The starting design is a nanobody that sits against the dehydrogenase (DH) domain of a Paenibacillus protein, touching it mainly through CDR3 and less extensively through CDR1, CDR2 and the framework. All structures and outcomes here are computed, and none has been tested in the laboratory.

Target sequence: MSIFRLESFEYGPIDSRYIQSVDVIMQNLGPKTFDALIQGFHASGLFHLSLYALQKFPEPGSTITINNILTHNIPFSLQIVTNTNTTAYTAITVYAKNNGVLVAMFSQNEFLLFDPN

Starting nanobody: QVQLQESGGGLVQPGGSLRLSCAASGLTSSIAFMGWFRQAPGKEREFVAMIEWDDGDTDYADSVKGRFTISRDNGKNTVYLQMDSLKPEDTAVYYCAAFVLIGLPGGIPSVFESWGQGTQVTVSS

Modelled complex:
């Protein structure tokens, strides 16, 4: 199980004041199917929850795109939980938008990684 | 640039056996996994078998489990597909593929895929 967490707050390196929504693209680069749970949190609690099976590469279902997760220009955290023991085959890209305009792109290197091992 | 050379295809009777080989050359990075795919006339290419390069873990399509065995020789950068108990429905062009993990600009992980030319396997009486 691996946990990827992206934090956004006002005046932070990922500045939530300029982020109205995010698009999340996930890709399974490896030879085995795995599941990914996507969670979004504000201070008030959970605002997004979804679950996807990412098929093995290169099958069509190896890439999952989740468009227009609304974050409302307030602080949020985005958490992605995978049921695989390695991060080598997980690619995560996040496009941050404000009023439909792309303001930033984040790769999985921008996520804090929590590996149970 | 990775180059893949398949060999070992041919004509065989039902119940027979063939062994396919695929040799990789031109490697500038480590292979993450290799596999075999097949395409019958008028059908889409389908997964047959794969092997993870470092730990040797394998997976198979349900239609070939128990009949086909994938193996590797790390010293020769070569993967093999032993095909036993062959059936007419196994008739196809068999393609070898190699998959290398790479990094794109911006820290975006990706896969570079290389494909062989294919080798014909025909199962007919």
């Amino acid at each position: 199980m691996s946990i990827f967490r992206l934090e956004s707050f006002e005046y932070g390196p990922i500045d939530s004041r300029y982020i109205q929504s995010v698009d999340v693209i996930m890709q399974n680069l490896g030879p085995k199917t795995f599941d990914a749970l996507i969670q979004g949190f504000h201070a008030s609690g959970l605002f997004h929850l979804s679950l996807y099976a990412l098929q093995k590469f290169p099958e069509p279902g190896s890439t999952i795109t989740i468009n227009n997760i609304l974050t409302h220009n307030i602080p949020f955290s985005l958490q992605i939980v995978t049921n695989t023991n390695t991060t080598a085959y997980t690619a995560i890209t996040v496009y941050a938008k404000n009023n439909g305009v792309l303001v930033a792109m984040f790769s999985q290197n921008e996520f804090l990684l929590f590996d149970p091992n | 640039q990775v180059q893949l050379q398949e060999s070992g295809g041919g004509l065989v009777q039902p119940g027979g056996s063939l062994r396919l080989s695929c040799a990789a050359s031109g490697l500038t990075s480590s292979i993450a996994f290799m596999g075999w795919f097949r395409q019958a006339p008028g059908k889409e290419r389908e997964f047959v078998a794969m092997i993870e390069w470092d730990d040797g873990d394998t997976d198979y399509a349900d239609s070939v489990k128990g009949r086909f065995t994938i193996s590797r020789d790390n010293g020769k950068n070569t993967v093999y597909l032993q095909m036993d108990s062959l059936k007419p429905e196994d008739t196809a062009v068999y393609y070898c593929a190699a998959f290398v993990l790479i990094g794109l600009p911006g820290g975006i992980p990706s896969v570079f895929e290389s494909w062989g030319q294919g080798t014909q396997v025909t199962v007919s009486s």

Numbering runs sequentially along each chain, without an antibody scheme. Binder F33 lies against the target's loop residues G30, P31, F57 and Y89. In CDR2, M50 rests on target P31 and K32, while E52 and D57 form salt bridges with that lysine. CDR3 stretches from target F57 and L29 across to M105, S107 and Q108, and framework F37 and F47 meet target P58 and K56. This design is the first reference, and each step edits the best design so far.

The first step pairs F33->L in CDR1 with G107->L in CDR3, and computed binding goes down sharply. No reliable pose remains. Leucine may cover the target's loops less well than the flat ring of F33, although added bulk at G107, which only grazed target S107 and N109, could also contribute.

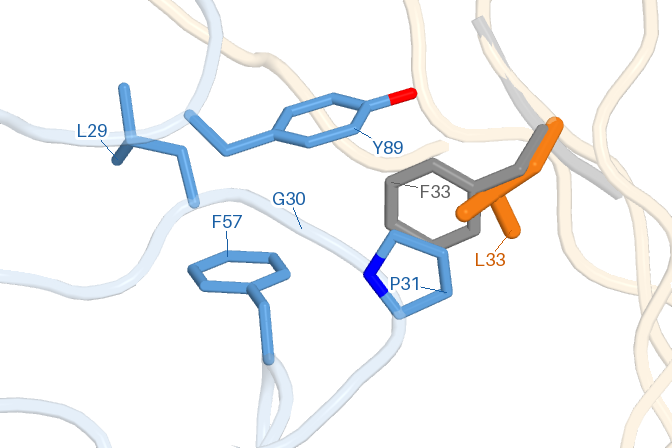
F33->L laid onto the reference pose near target P31, F57 and Y89, with the old side chain gray, the new one orange and target residues blue. The close-ups each come from a single predicted structure, whose polar contacts are dashed; some don't hold up in repeat predictions, and the text doesn't count them.

With P109->R in CDR3, computed binding goes up. Proline lay against target A91 and Q108. Arginine keeps the Q108 contact and hydrogen bonds to the backbone of target T87 and T90, so its reach and donor groups probably explain the gain. Binder E52 meanwhile trades its salt bridge with target K32 for a hydrogen bond to target Y89. This becomes the reference.

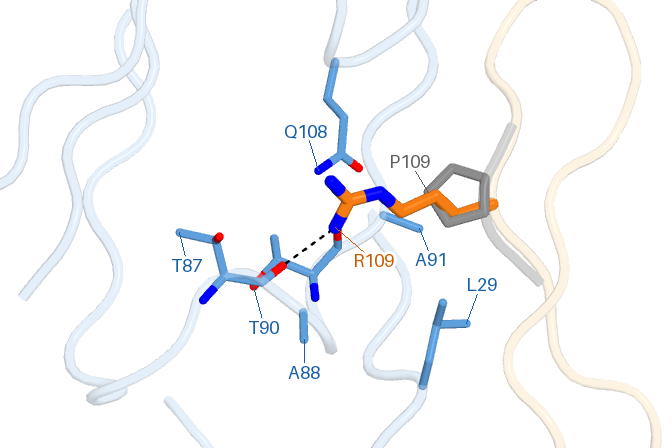
P109->R beside target T87, T90, A91 and Q108.

Next come E52->D and D57->N in CDR2, and computed binding drops steeply. The model cannot place the binder with confidence. The first edit shortens a side chain that reached target P31 and Y89, and the second removes the charge paired with target K32. Either could be responsible.

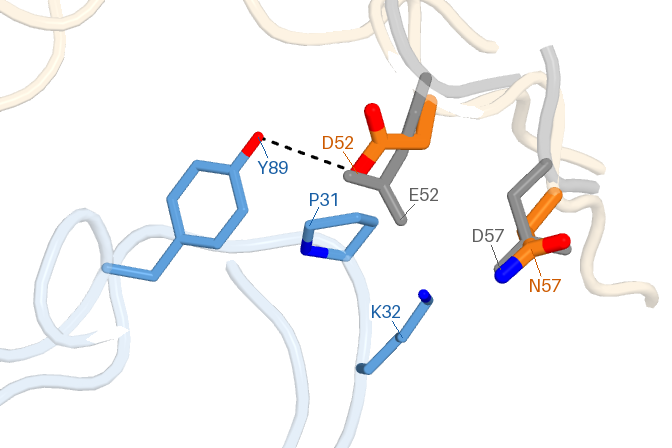
E52->D and D57->N near target P31, K32 and Y89.

Combining F33->Y with G103->E in CDR3 sends computed binding up. Tyrosine keeps the ring's contacts and adds a hydrogen bond to the backbone of target L29. E103 hydrogen bonds to target N109, where glycine had no lasting contact, and the backbone of binder G107 now bonds to target Q108. The credit cannot be divided between the edits, and both enter the reference.

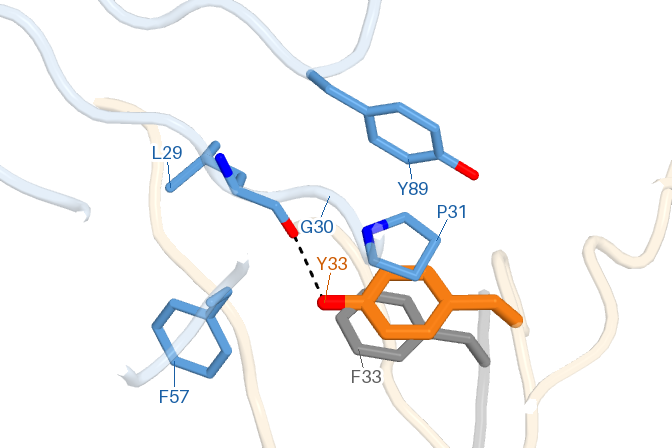
F33->Y among target L29, G30, P31 and Y89.

T58->D in CDR2 together with R109->T takes computed binding far down. Binder position 58 only brushes target K32 before and after. Threonine at 109 retains the contact with target L29 but gives up A91, Q108 and the backbone bonds to T87 and T90, making it the likelier cause.

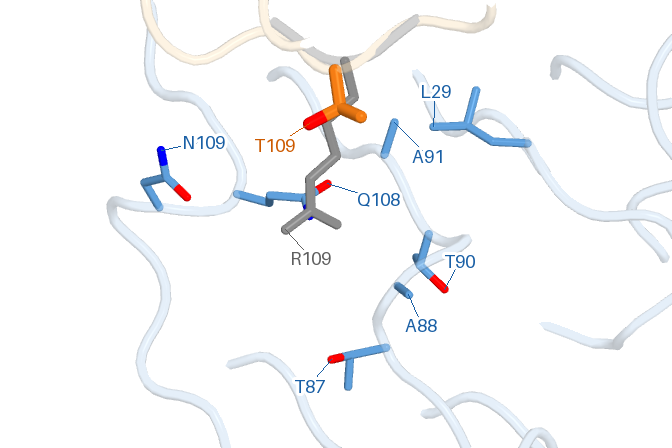
R109->T near target L29, T87, T90 and Q108.

For Y33->K with L101->A in CDR3, computed binding again falls heavily. There is no trustworthy pose to inspect. Lysine replaces the ring with a flexible charged chain, and alanine removes most of a side chain that lay on target L29, A88 and Y89. Both plausibly strip nonpolar contact from the same patch.

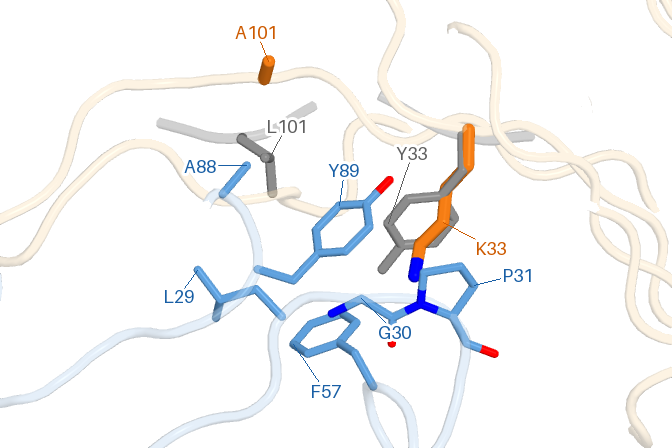
Y33->K and L101->A laid onto the reference pose near target L29, P31, A88 and Y89.

G106->R in CDR3 leaves computed binding about level. The glycine's backbone hydrogen bond to target S107 gives way to arginine lying against target M105, and binder Y33 loses its packing on target L29. Gains and losses seem to cancel, and the reference stays.

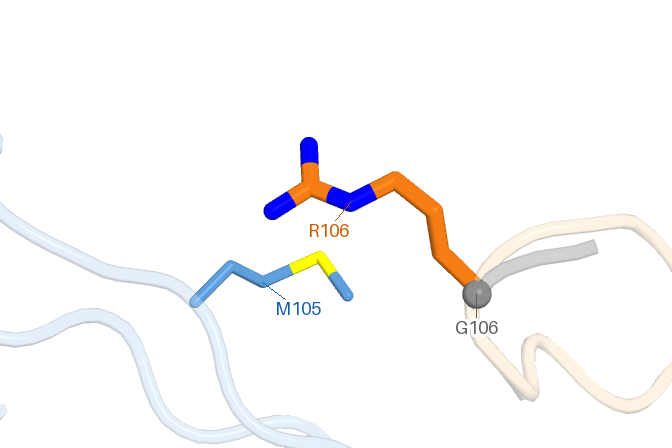
G106->R beside target M105.

After G107->Y, computed binding is essentially unchanged. Tyrosine preserves the backbone bond to target Q108 and leans on target N109, but the bonds from binder E103 to N109 and binder G106 to target S107 disappear. A large side chain evidently fits here, without a net benefit.

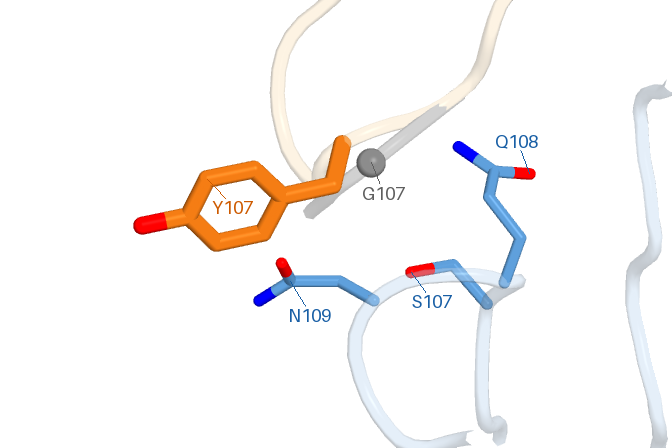
G107->Y beside target S107, Q108 and N109.

The charge reversal R109->E brings computed binding down sharply. Glutamate touches target A88 and bonds to T87 through its own backbone, but the pose shifts and binder L101 comes off target L29 and A88. New contacts elsewhere do not compensate. A carboxylate cannot donate hydrogen bonds to backbone carbonyls as arginine can, which may explain the poor fit.

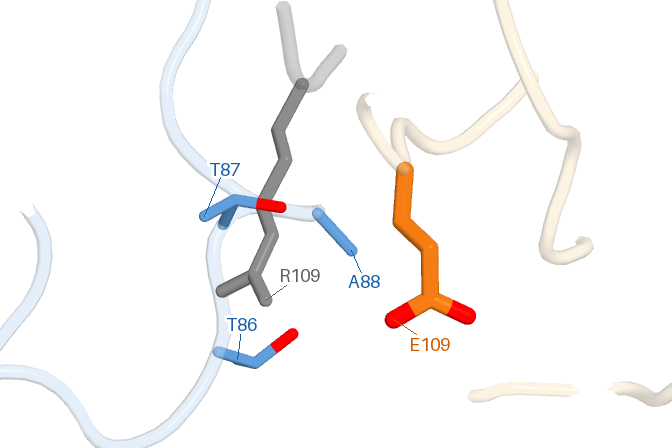
R109->E near target T86, T87 and A88, with the old binder laid onto the new pose.

Computed binding holds roughly steady with L101->F. The ring keeps target A88 and Y89 but loses L29. Polar contacts reshuffle, with binder A32 bonding to target Y89 and binder E52 regaining target K32, while binder E103 and G106 lose their hydrogen bonds. The reference keeps leucine.

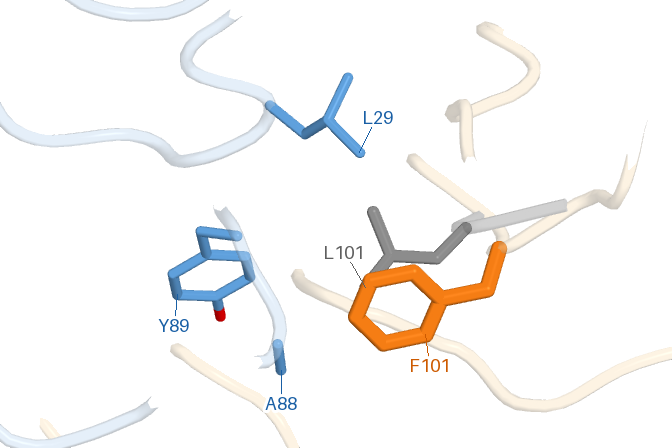
L101->F against target L29, A88 and Y89.

Y33->D and G107->N together drive computed binding far down. No dependable pose emerges. Since binder position 107 accepted tyrosine, suspicion falls mainly on aspartate, which would put a small charged group against a largely nonpolar patch.

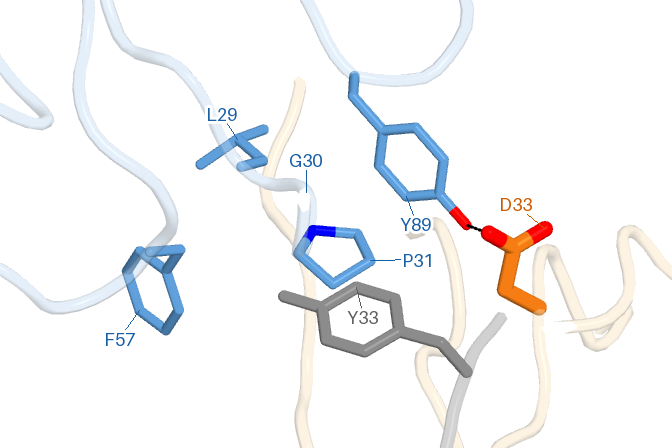
Y33->D near target L29, P31, F57 and Y89.

When M50->Y in CDR2 is combined with G106->R, computed binding goes up. Methionine touched only target P31 in the reference, whereas tyrosine also reaches target K56 and hydrogen bonds to the backbone of target F57. R106 again lies on target M105, and binder E52 recovers its salt bridge with target K32. Because G106->R alone made little difference to the same reference, tyrosine probably supplies the gain. Both edits carry forward.

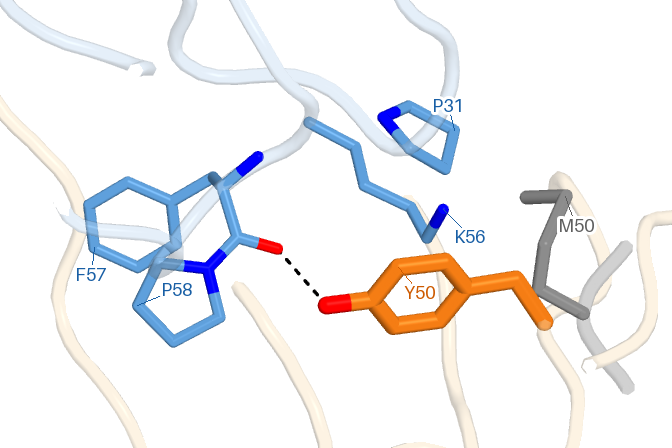
M50->Y beside target P31, K56, F57 and P58.

On its own, Y33->L sends computed binding steeply down. The binder no longer finds a convincing pose. Tyrosine covered target L29, G30, P31 and Y89, and this isolated edit suggests that hydrophobicity is not enough there without a flat ring.

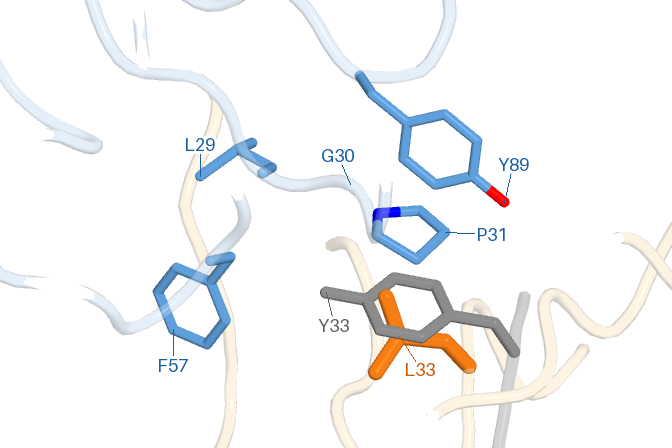
Y33->L near target L29, G30, P31 and Y89.

With D59->E in CDR2 and F99->V in CDR3, computed binding goes down. Either acid at binder position 59 only skims target P31 and K56. Valine, however, loses the contact that F99 made with target F57, and that missing aromatic pairing is the more plausible explanation.

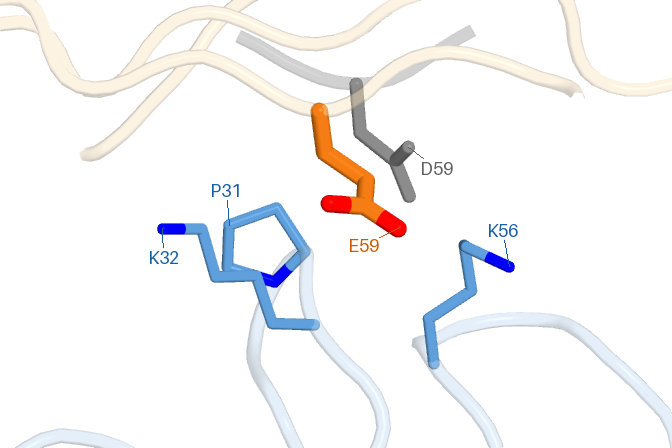
D59->E near target P31, K32 and K56.

Y33->F plus L101->I produces little change in computed binding. Phenylalanine gives up the bond to the backbone of target L29 but covers the same patch and adds target F57. Isoleucine keeps target L29 and Y89 while losing A88, and binder E52 drops its salt bridge. The ring at 33 appears to matter more than its hydroxyl. The reference stands.

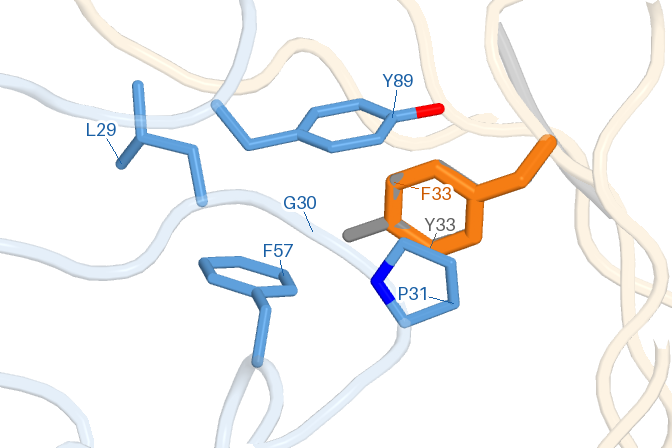
Y33->F among target L29, P31, F57 and Y89.

Pairing Y50->F with L101->F lowers computed binding greatly. F50 rests on target P31 and K32, without the K56 contact or the backbone bond to F57, and binder F47 also leaves K56. F101 again misses target L29. That edit was neutral in an earlier reference, which points toward the lost hydroxyl, though the two rings may also be poorly accommodated together.

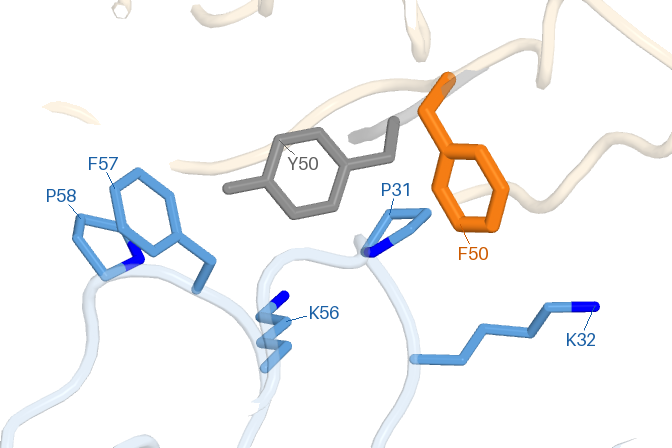
Y50->F near target P31, K32, K56 and F57.

Y50->N with D57->Y keeps computed binding about where it was. Asparagine loses target K56 and F57 but hydrogen bonds to the backbone of target P31, and binder Y57 lies against target K32 in place of the salt bridge. Another backbone bond may therefore serve at position 50, although the second edit could be compensating. Neither is kept.

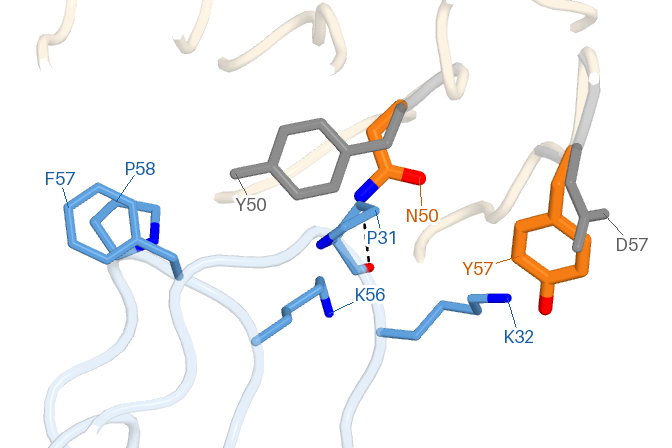
Y50->N and D57->Y near target P31, K32, K56 and F57.

The best design overall carries F33->Y, M50->Y, G103->E, G106->R and P109->R. Its computed binding is far above that of the start, and its interface is predicted with confidence.

Final nanobody: QVQLQESGGGLVQPGGSLRLSCAASGLTSSIAYMGWFRQAPGKEREFVAYIEWDDGDTDYADSVKGRFTISRDNGKNTVYLQMDSLKPEDTAVYYCAAFVLIELPRGIRSVFESWGQGTQVTVSS

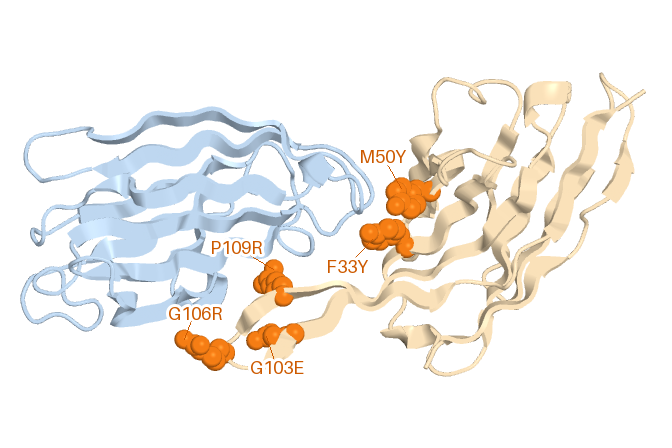
The final complex, with the target pale blue, the binder pale orange and the side chains that differ from the start as orange spheres.

The predictions favor an aromatic ring, tyrosine or phenylalanine, at binder position 33 over target L29, G30, P31 and Y89, and arginine at 109 reaching the backbone of target T87 and T90. At 50 they favor a side chain that can hydrogen bond to the target's backbone, with tyrosine best supported. Position 101 suits a sizeable hydrophobic residue, and F99 is worth keeping against target F57. E52 and D57 complement target K32, though neither salt bridge appears indispensable, and E103 offers a bond to target N109. Binder positions 106 and 107 can take bulk, with no gain from it alone.

The clearest things to avoid are leucine at 33 and glutamate at 109. On the weaker evidence of paired edits, the predictions also disfavor charge at 33, threonine at 109, phenylalanine at 50, small residues at 99 or 101, and shortening E52 while neutralizing D57.